Edits to a nanobody against a bacterial cupin protein

The starting design was a nanobody (VHH) modelled against a bacterial cupin type-2 domain-containing protein, where it sat on a patch made almost entirely of loops. Every structure here, and every gain, loss or lack of change in binding, was estimated by computation rather than measured.

Target sequence: MSSKEHPSVIRPADHAEWRPDKMGKSTLYESPRLLVGLNAFEPGQAHALHAHADLDKVYQVVDGSGTFLLAGRELPMQAGDLLVAPAGVPHGVRNTGAGRLLVLAILAPAP

Starting design: QVQLVESGGGLVQAGGSLRLSCAASGRTDSIFLMGWFRQAPGKEREIVGAIIWKNGDTYYADSVRGRVTISRDYAQNTVYLQMNSLKPEDTAVYYCAAVDPGVEVVIDSANDYKYWGQGTQVTVSS

Backbone model:
Amino acid sequence: MSSKEHPSVIRPADHAEWRPDKMGKSTLYESPRLLVGLNAFEPGQAHALHAHADLDKVYQVVDGSGTFLLAGRELPMQAGDLLVAPAGVPHGVRNTGAGRLLVLAILAPAP
Amino acid sequence: QVQLVESGGGLVQAGGSLRLSCAASGRTDSIFLMGWFRQAPGKEREIVGAIIWKNGDTYYADSVRGRVTISRDYAQNTVYLQMNSLKPEDTAVYYCAAVDPGVEVVIDSANDYKYWGQGTQVTVSS
């Protein structure tokens, strides 16, 4: 049964989807109020600068390192770091490191 | 529901400057993002830059590195593209584009923009 009705402990690494040609994307939990997902980046992969008009997004680096993309600037990120992109704020991610980058993404409300 | 009209295009010598305008009308209170794109003959339409309407945050393509500025006039619902140090390779039709709020809007993707102007020709002579 889905974790929606019975909470469980999730290990994000068990659910990462790595793709050779683009960022991998997987969903850990979804309801109308909240989406929890994973973005998996091989070196050089990116999620281009984008924005959401009507939801907030939280990124947290699970493993690896890379760069948060913001309008007009870039910020380094490493495991444990968290960034909140409120509605209307452009953001993106690039794996600028040598290894894999795994990022937890939380969207509220769900898209 | 949103109408966009570009103006300010024309012929200019290399090294010169030009200011394009994009006037928005209709349901302009819903605009989330406005952008400038260009299309040279035989090439795909590419972003020049964009501005988040409410907060004024700007994005610029690497190809125009430090040579353009996007600004807005809130009262007149107008976005400007100031272009300096123009080169022959800047020759293109320049389009203003806009998009309503959406789930995810990729800033430099033309496919994400809903409203488009008719375009204004910019020609840079050597």

Residues are numbered sequentially along each chain, not by an antibody scheme. The binder's CDR3 ran alongside target residues H47 to A53. Binder V105 and I107 paired their backbones with those of target A51 and L49, while binder P101, V103 and E104 added contacts along the same stretch. From CDR1, F32 lay against target A51, H52, A53 and G88. From CDR2, I52 rested on target P90 and Y59 on target L49. This design was the first reference, meaning the best design so far, on which new edits were made and judged.

The first design carried D29→S in CDR1, where the aspartate had no lasting contact with the target. Predicted binding was essentially unchanged, and the edit was not kept. The serine also stayed clear of the target, so the charge here probably mattered little.

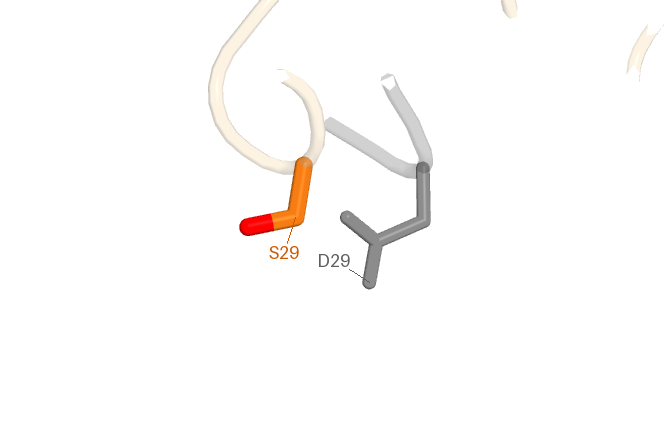
Binder edit D29→S, with the old side chain in gray and the new in orange; no target residue (blue) is near enough to be drawn. The close-ups each come from a single predicted structure, whose polar contacts are dashed; the text goes by what most predictions agree on, which may be fewer bonds.

D108→E lengthened an acidic CDR3 side chain that had no regular partner on the target. The predicted effect was positive, and this design became the reference. The glutamate found no regular partner either, so the contacts did not explain the gain.

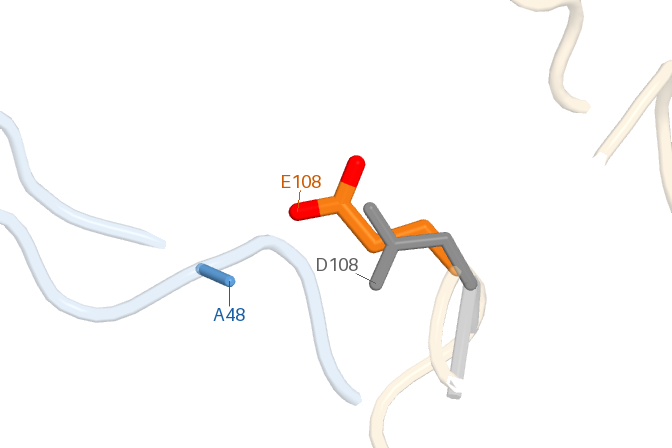
Binder edit D108→E, with target A48.

The next design combined D29→S/D57→I. Binder D29 lay off the interface, and D57 in CDR2 only grazed target P90. Predicted binding was much stronger, and both edits entered the reference. I57 now lay against target V89 and P90. Elsewhere, binder I52 reached target G88, binder N55 hydrogen-bonded to the backbone of that glycine, and binder G102 paired its backbone with that of target A53. Since D29→S alone had been neutral, the isoleucine was the likely cause: its branched hydrocarbon can cover valine and proline, whereas a carboxylate is costly to remove from water.

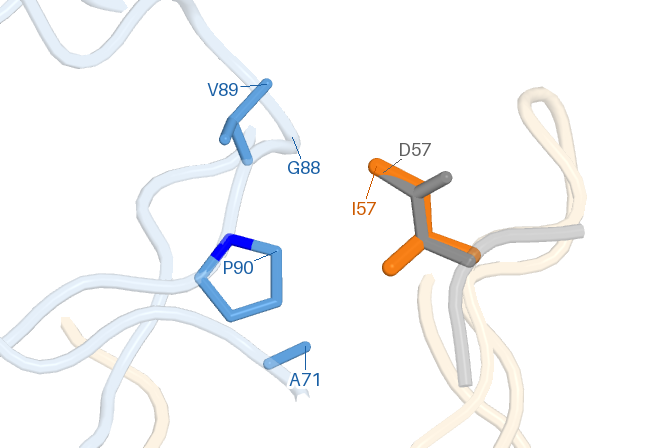
Binder edit D57→I, with target A71, G88, V89 and P90.

V105→T replaced a methyl group with a hydroxyl on a CDR3 residue that held target A51 through a backbone hydrogen bond. The calculation was indifferent, and the reference stayed. Threonine kept that bond, which probably explained the tolerance, as it did not involve the side chain. The bond from binder G102 to target A53 disappeared without evident cost.

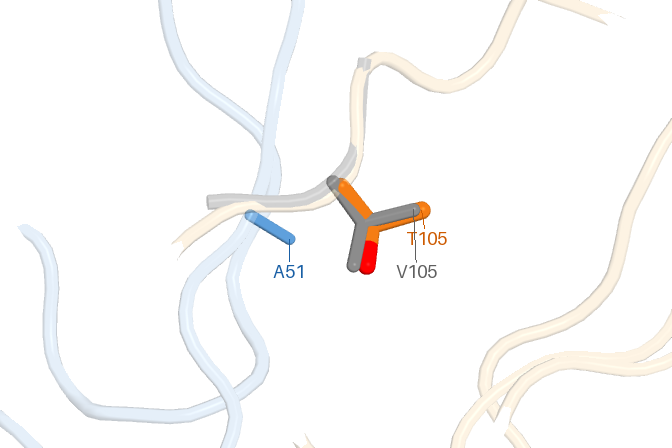
Binder edit V105→T, with target A51.

F32→L/E104→Y altered CDR1 and CDR3 together. F32 had covered target A51, H52, A53 and G88, while E104 had hydrogen-bonded to target H47 and leaned on H50 and H52. The design was strongly disfavored by the calculation and was dropped. It could not be placed reliably on the target, so there were no new contacts to read. Losing the ring at 32 or putting a bulky one at 104 could each have done harm, and this design could not separate them.

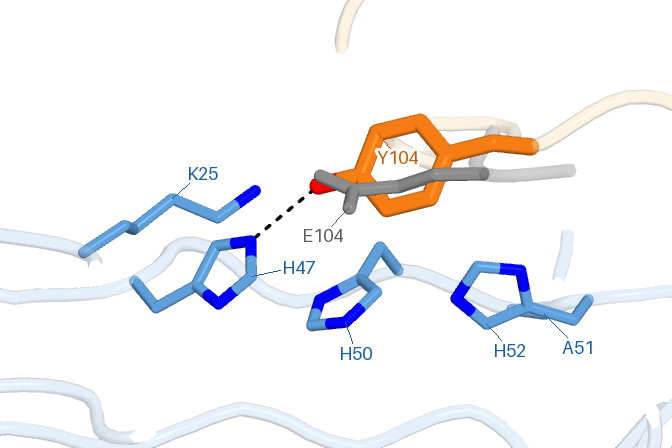
Binder edit E104→Y, with target K25, H47, H50, A51 and H52.

In N55→Y/V106→N, the edits fell on the CDR2 asparagine bonded to the backbone of target G88 and on a CDR3 valine that brushed target A48, L49 and H50. This design was expected to be a much weaker binder, and neither edit was kept. Y55 rested against target G88 without the hydrogen bond, N106 made the same light contacts as valine, and binder G102 lost its bond to target A53. Giving up the N55 bond was one plausible cause and a polar amide at 106 another, but neither was tested alone.

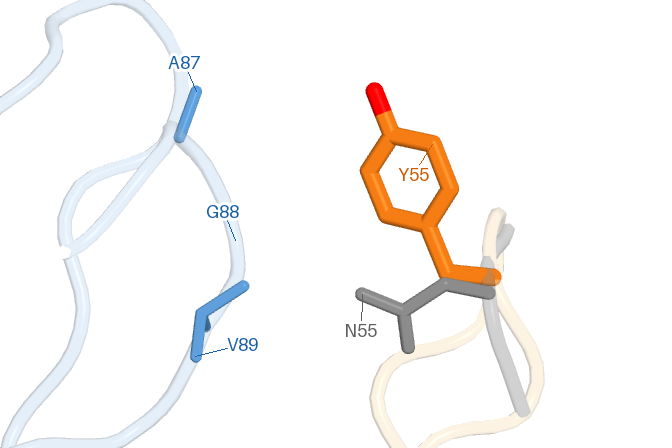
Binder edit N55→Y, with target A87, G88 and V89.

L33→V shortened the CDR1 residue next to F32, which itself made no persistent contact with the target. The edit was expected to enhance affinity and was carried into the reference. Valine likewise stayed off the target, and the bond from binder G102 to target A53 was lost. The contacts gave no reason for the improvement, although they suggested that this bond was dispensable.

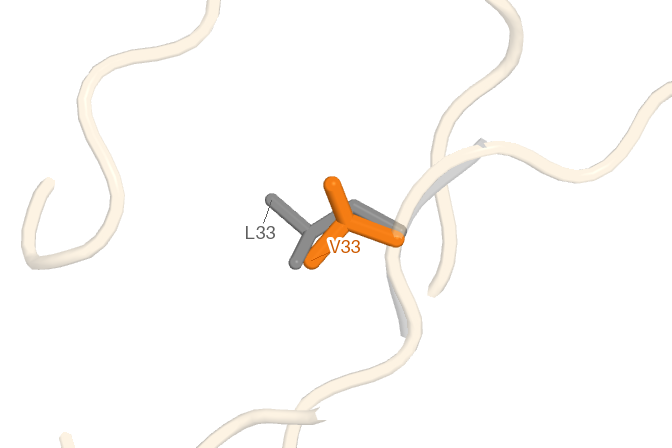
Binder edit L33→V, with no target residue near enough to be drawn.

V103→G removed a CDR3 side chain that lay on target P111, at a position whose backbone hydrogen-bonded to target H52. The predicted effect was neutral, and valine was retained. Glycine lost both interactions and only skimmed target A51 and H52, suggesting that they had contributed little on balance.

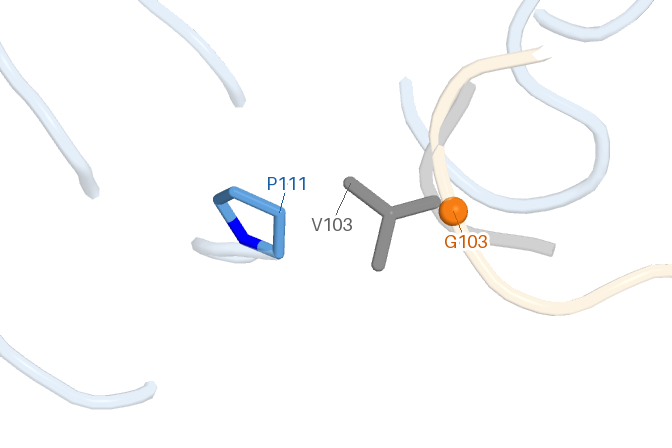
Binder edit V103→G, with target P111.

I57→D put aspartate back in CDR2, where isoleucine had been covering target V89 and P90. Predicted binding was much weaker, so the reference kept I57. The aspartate hardly reached target P90, and binder I52 lost its contact with target G88. This single edit isolated position 57 and supported the inference that the patch needed a nonpolar partner.

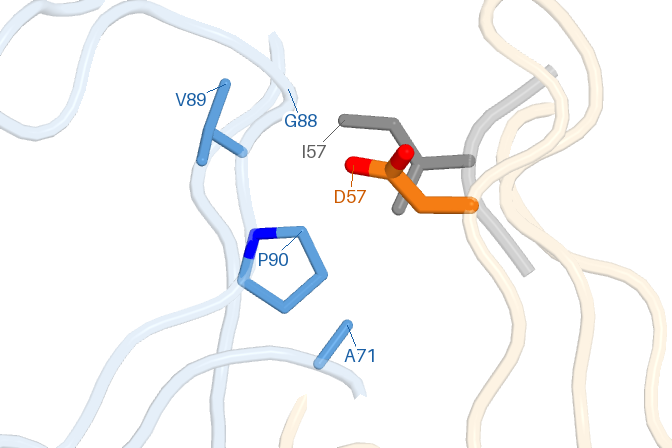
Binder edit I57→D, with target A71, G88, V89 and P90.

F32→L/I107→L placed leucine in both CDR1 and CDR3. In the reference, F32 spanned target A51 to A53 and G88, while I107 touched target L49, H50 and P90 and shared a backbone bond with L49. The predicted effect was strongly negative, and the design was set aside. L32 reached only target A53. L107 kept the backbone bond and the contacts with target H50 and P90 but no longer packed against L49. Both positions stayed hydrophobic, so shape was the likely problem, though the loss could not be assigned to either edit.

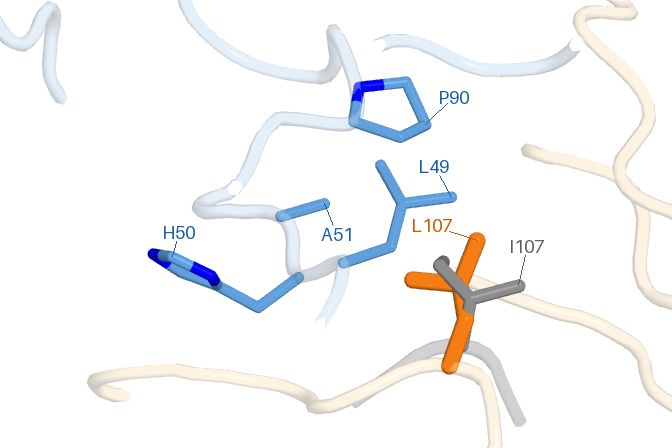
Binder edit I107→L, with target L49, H50, A51 and P90.

F32→G, made alone, deleted the ring that sat against target A51, H52, A53 and G88. The calculation strongly disfavored it, and F32 stayed. No dependable binding arrangement emerged. The phenylalanine probably served as an anchor, its broad face bridging two target loops, which also fitted the poor showing of both designs containing L32.

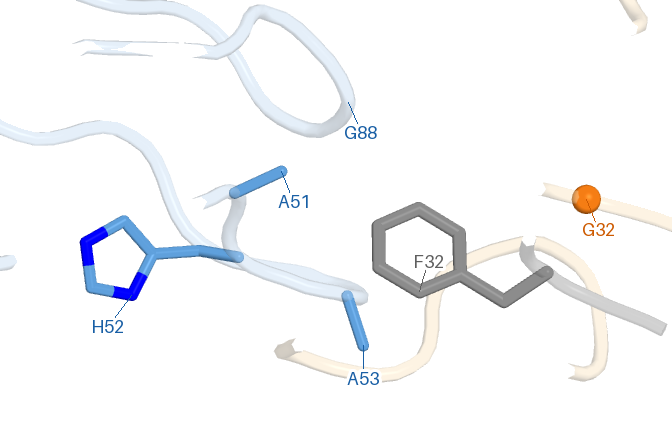
Binder edit F32→G, with target A51, H52, A53 and G88.

E104→L put a hydrocarbon in place of the CDR3 glutamate that bonded to target H47 and lay along H50 and H52. The edit was expected to reduce affinity and was not adopted. Leucine still contacted target H50 and H52 but could not hydrogen-bond to H47. Packing alone seemed insufficient for this cluster of histidines.

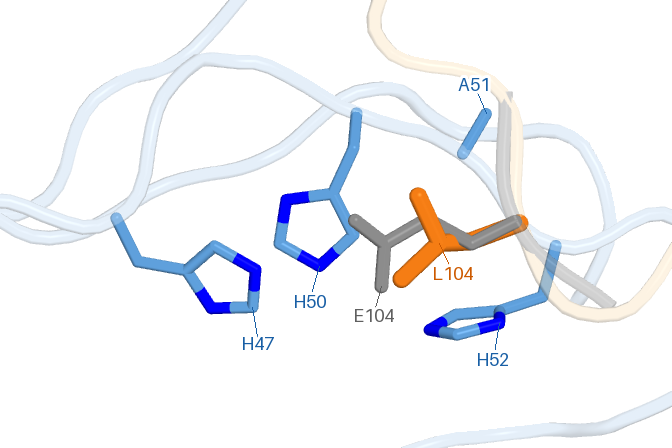
Binder edit E104→L, with target H47, H50, A51 and H52.

I107→V trimmed one carbon from the CDR3 side chain nestled among target L49, H50 and P90. Predicted binding was weaker, and the reference was unchanged. Valine preserved the backbone bond to target L49 but lost the packing. It was probably too short to fill the space, and the backbone bond did not appear to be enough.

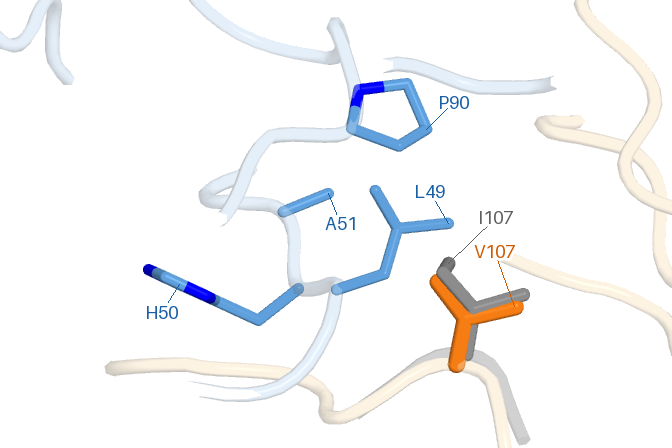
Binder edit I107→V, with target L49, H50, A51 and P90.

E104→D kept the charge but shortened the side chain that engaged target H47, H50 and H52. The design was expected to be a weaker binder, so glutamate remained. Aspartate still bonded to target H47 and touched the other two histidines, leaving the loss unexplained by contacts. Taken with the leucine result, it suggested that both the carboxylate and the reach of glutamate mattered.

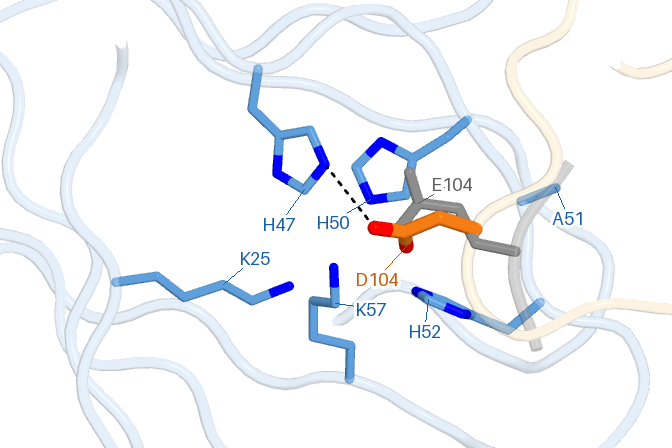
Binder edit E104→D, with target K25, H47, H50, A51, H52 and K57.

V103→L enlarged the CDR3 residue that met target P111 with its side chain and target H52 with its backbone. Predicted binding stayed about level, and the edit was not kept. Leucine reproduced both interactions. As glycine had also been tolerated, side-chain size seemed unimportant here.

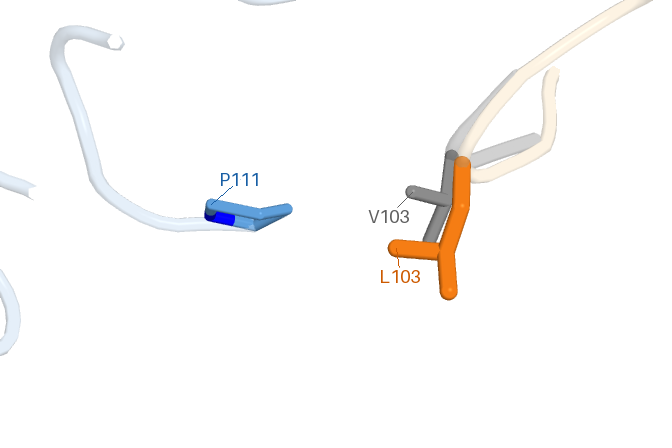
Binder edit V103→L, with target P111.

Y59→R exchanged an aromatic CDR2 side chain, which in the reference rested on target L49 and A71, for a positively charged one. The calculation had no clear preference, and tyrosine stayed. Arginine kept both contacts, presumably through its long aliphatic stem, and added a hydrogen bond to the backbone of target A71. The cost of drawing a flexible, charged group out of water may have offset that bond.

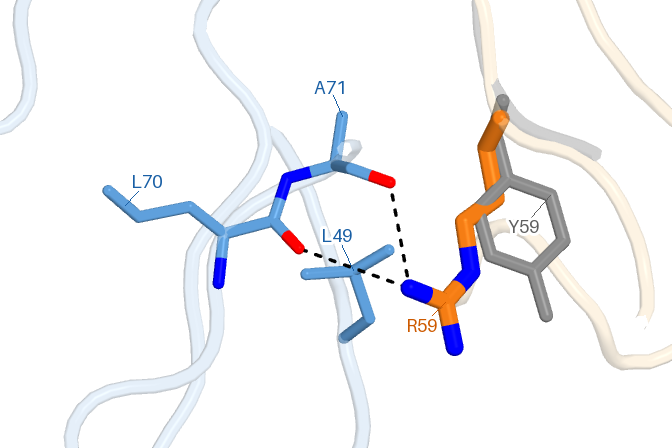
Binder edit Y59→R, with target L49, L70 and A71.

The best design overall carried D29→S/L33→V/D57→I/D108→E. Its predicted binding was much stronger than that of the starting design, and its interface was modelled with confidence.

Final design: QVQLVESGGGLVQAGGSLRLSCAASGRTSSIFVMGWFRQAPGKEREIVGAIIWKNGITYYADSVRGRVTISRDYAQNTVYLQMNSLKPEDTAVYYCAAVDPGVEVVIESANDYKYWGQGTQVTVSS

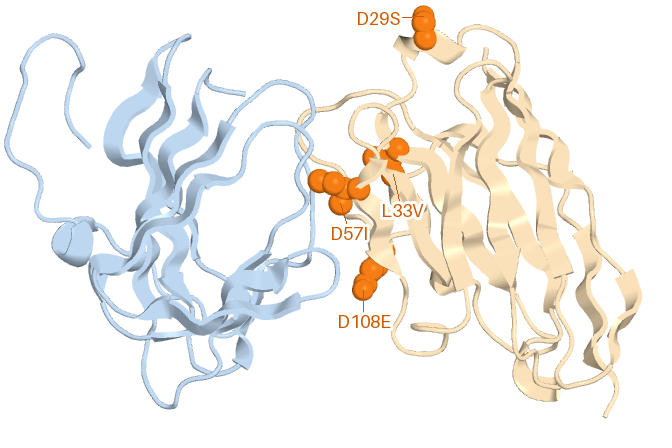
The whole final complex, with the target in pale blue, the binder in pale orange and the side chains that differ from the start as orange spheres.

The predictions favored a binder that paired its CDR3 backbone with the target loop at L49 and A51 and covered the neighbouring G88 to P90 loop with well-fitted nonpolar groups. On the binder, they favored a broad aromatic ring at 32, a hydrophobic isoleucine at 57, a full-length glutamate at 104 facing the target's histidines, and isoleucine at 107. The hydrogen bond from binder N55 to target G88 also looked worth keeping, though that evidence came only from paired edits. Binder V33 and E108 were favored for reasons the contacts did not reveal, while positions 29, 59, 103 and 105 tolerated the substitutions tried.

The calculations argued against removing the ring at 32, placing an acid at 57, shortening 104 or making it nonpolar, and trimming 107. Even conservative edits weakened predicted binding at 104 and 107, so this target appeared to want the matching length and shape of side chain as well as the matching chemistry.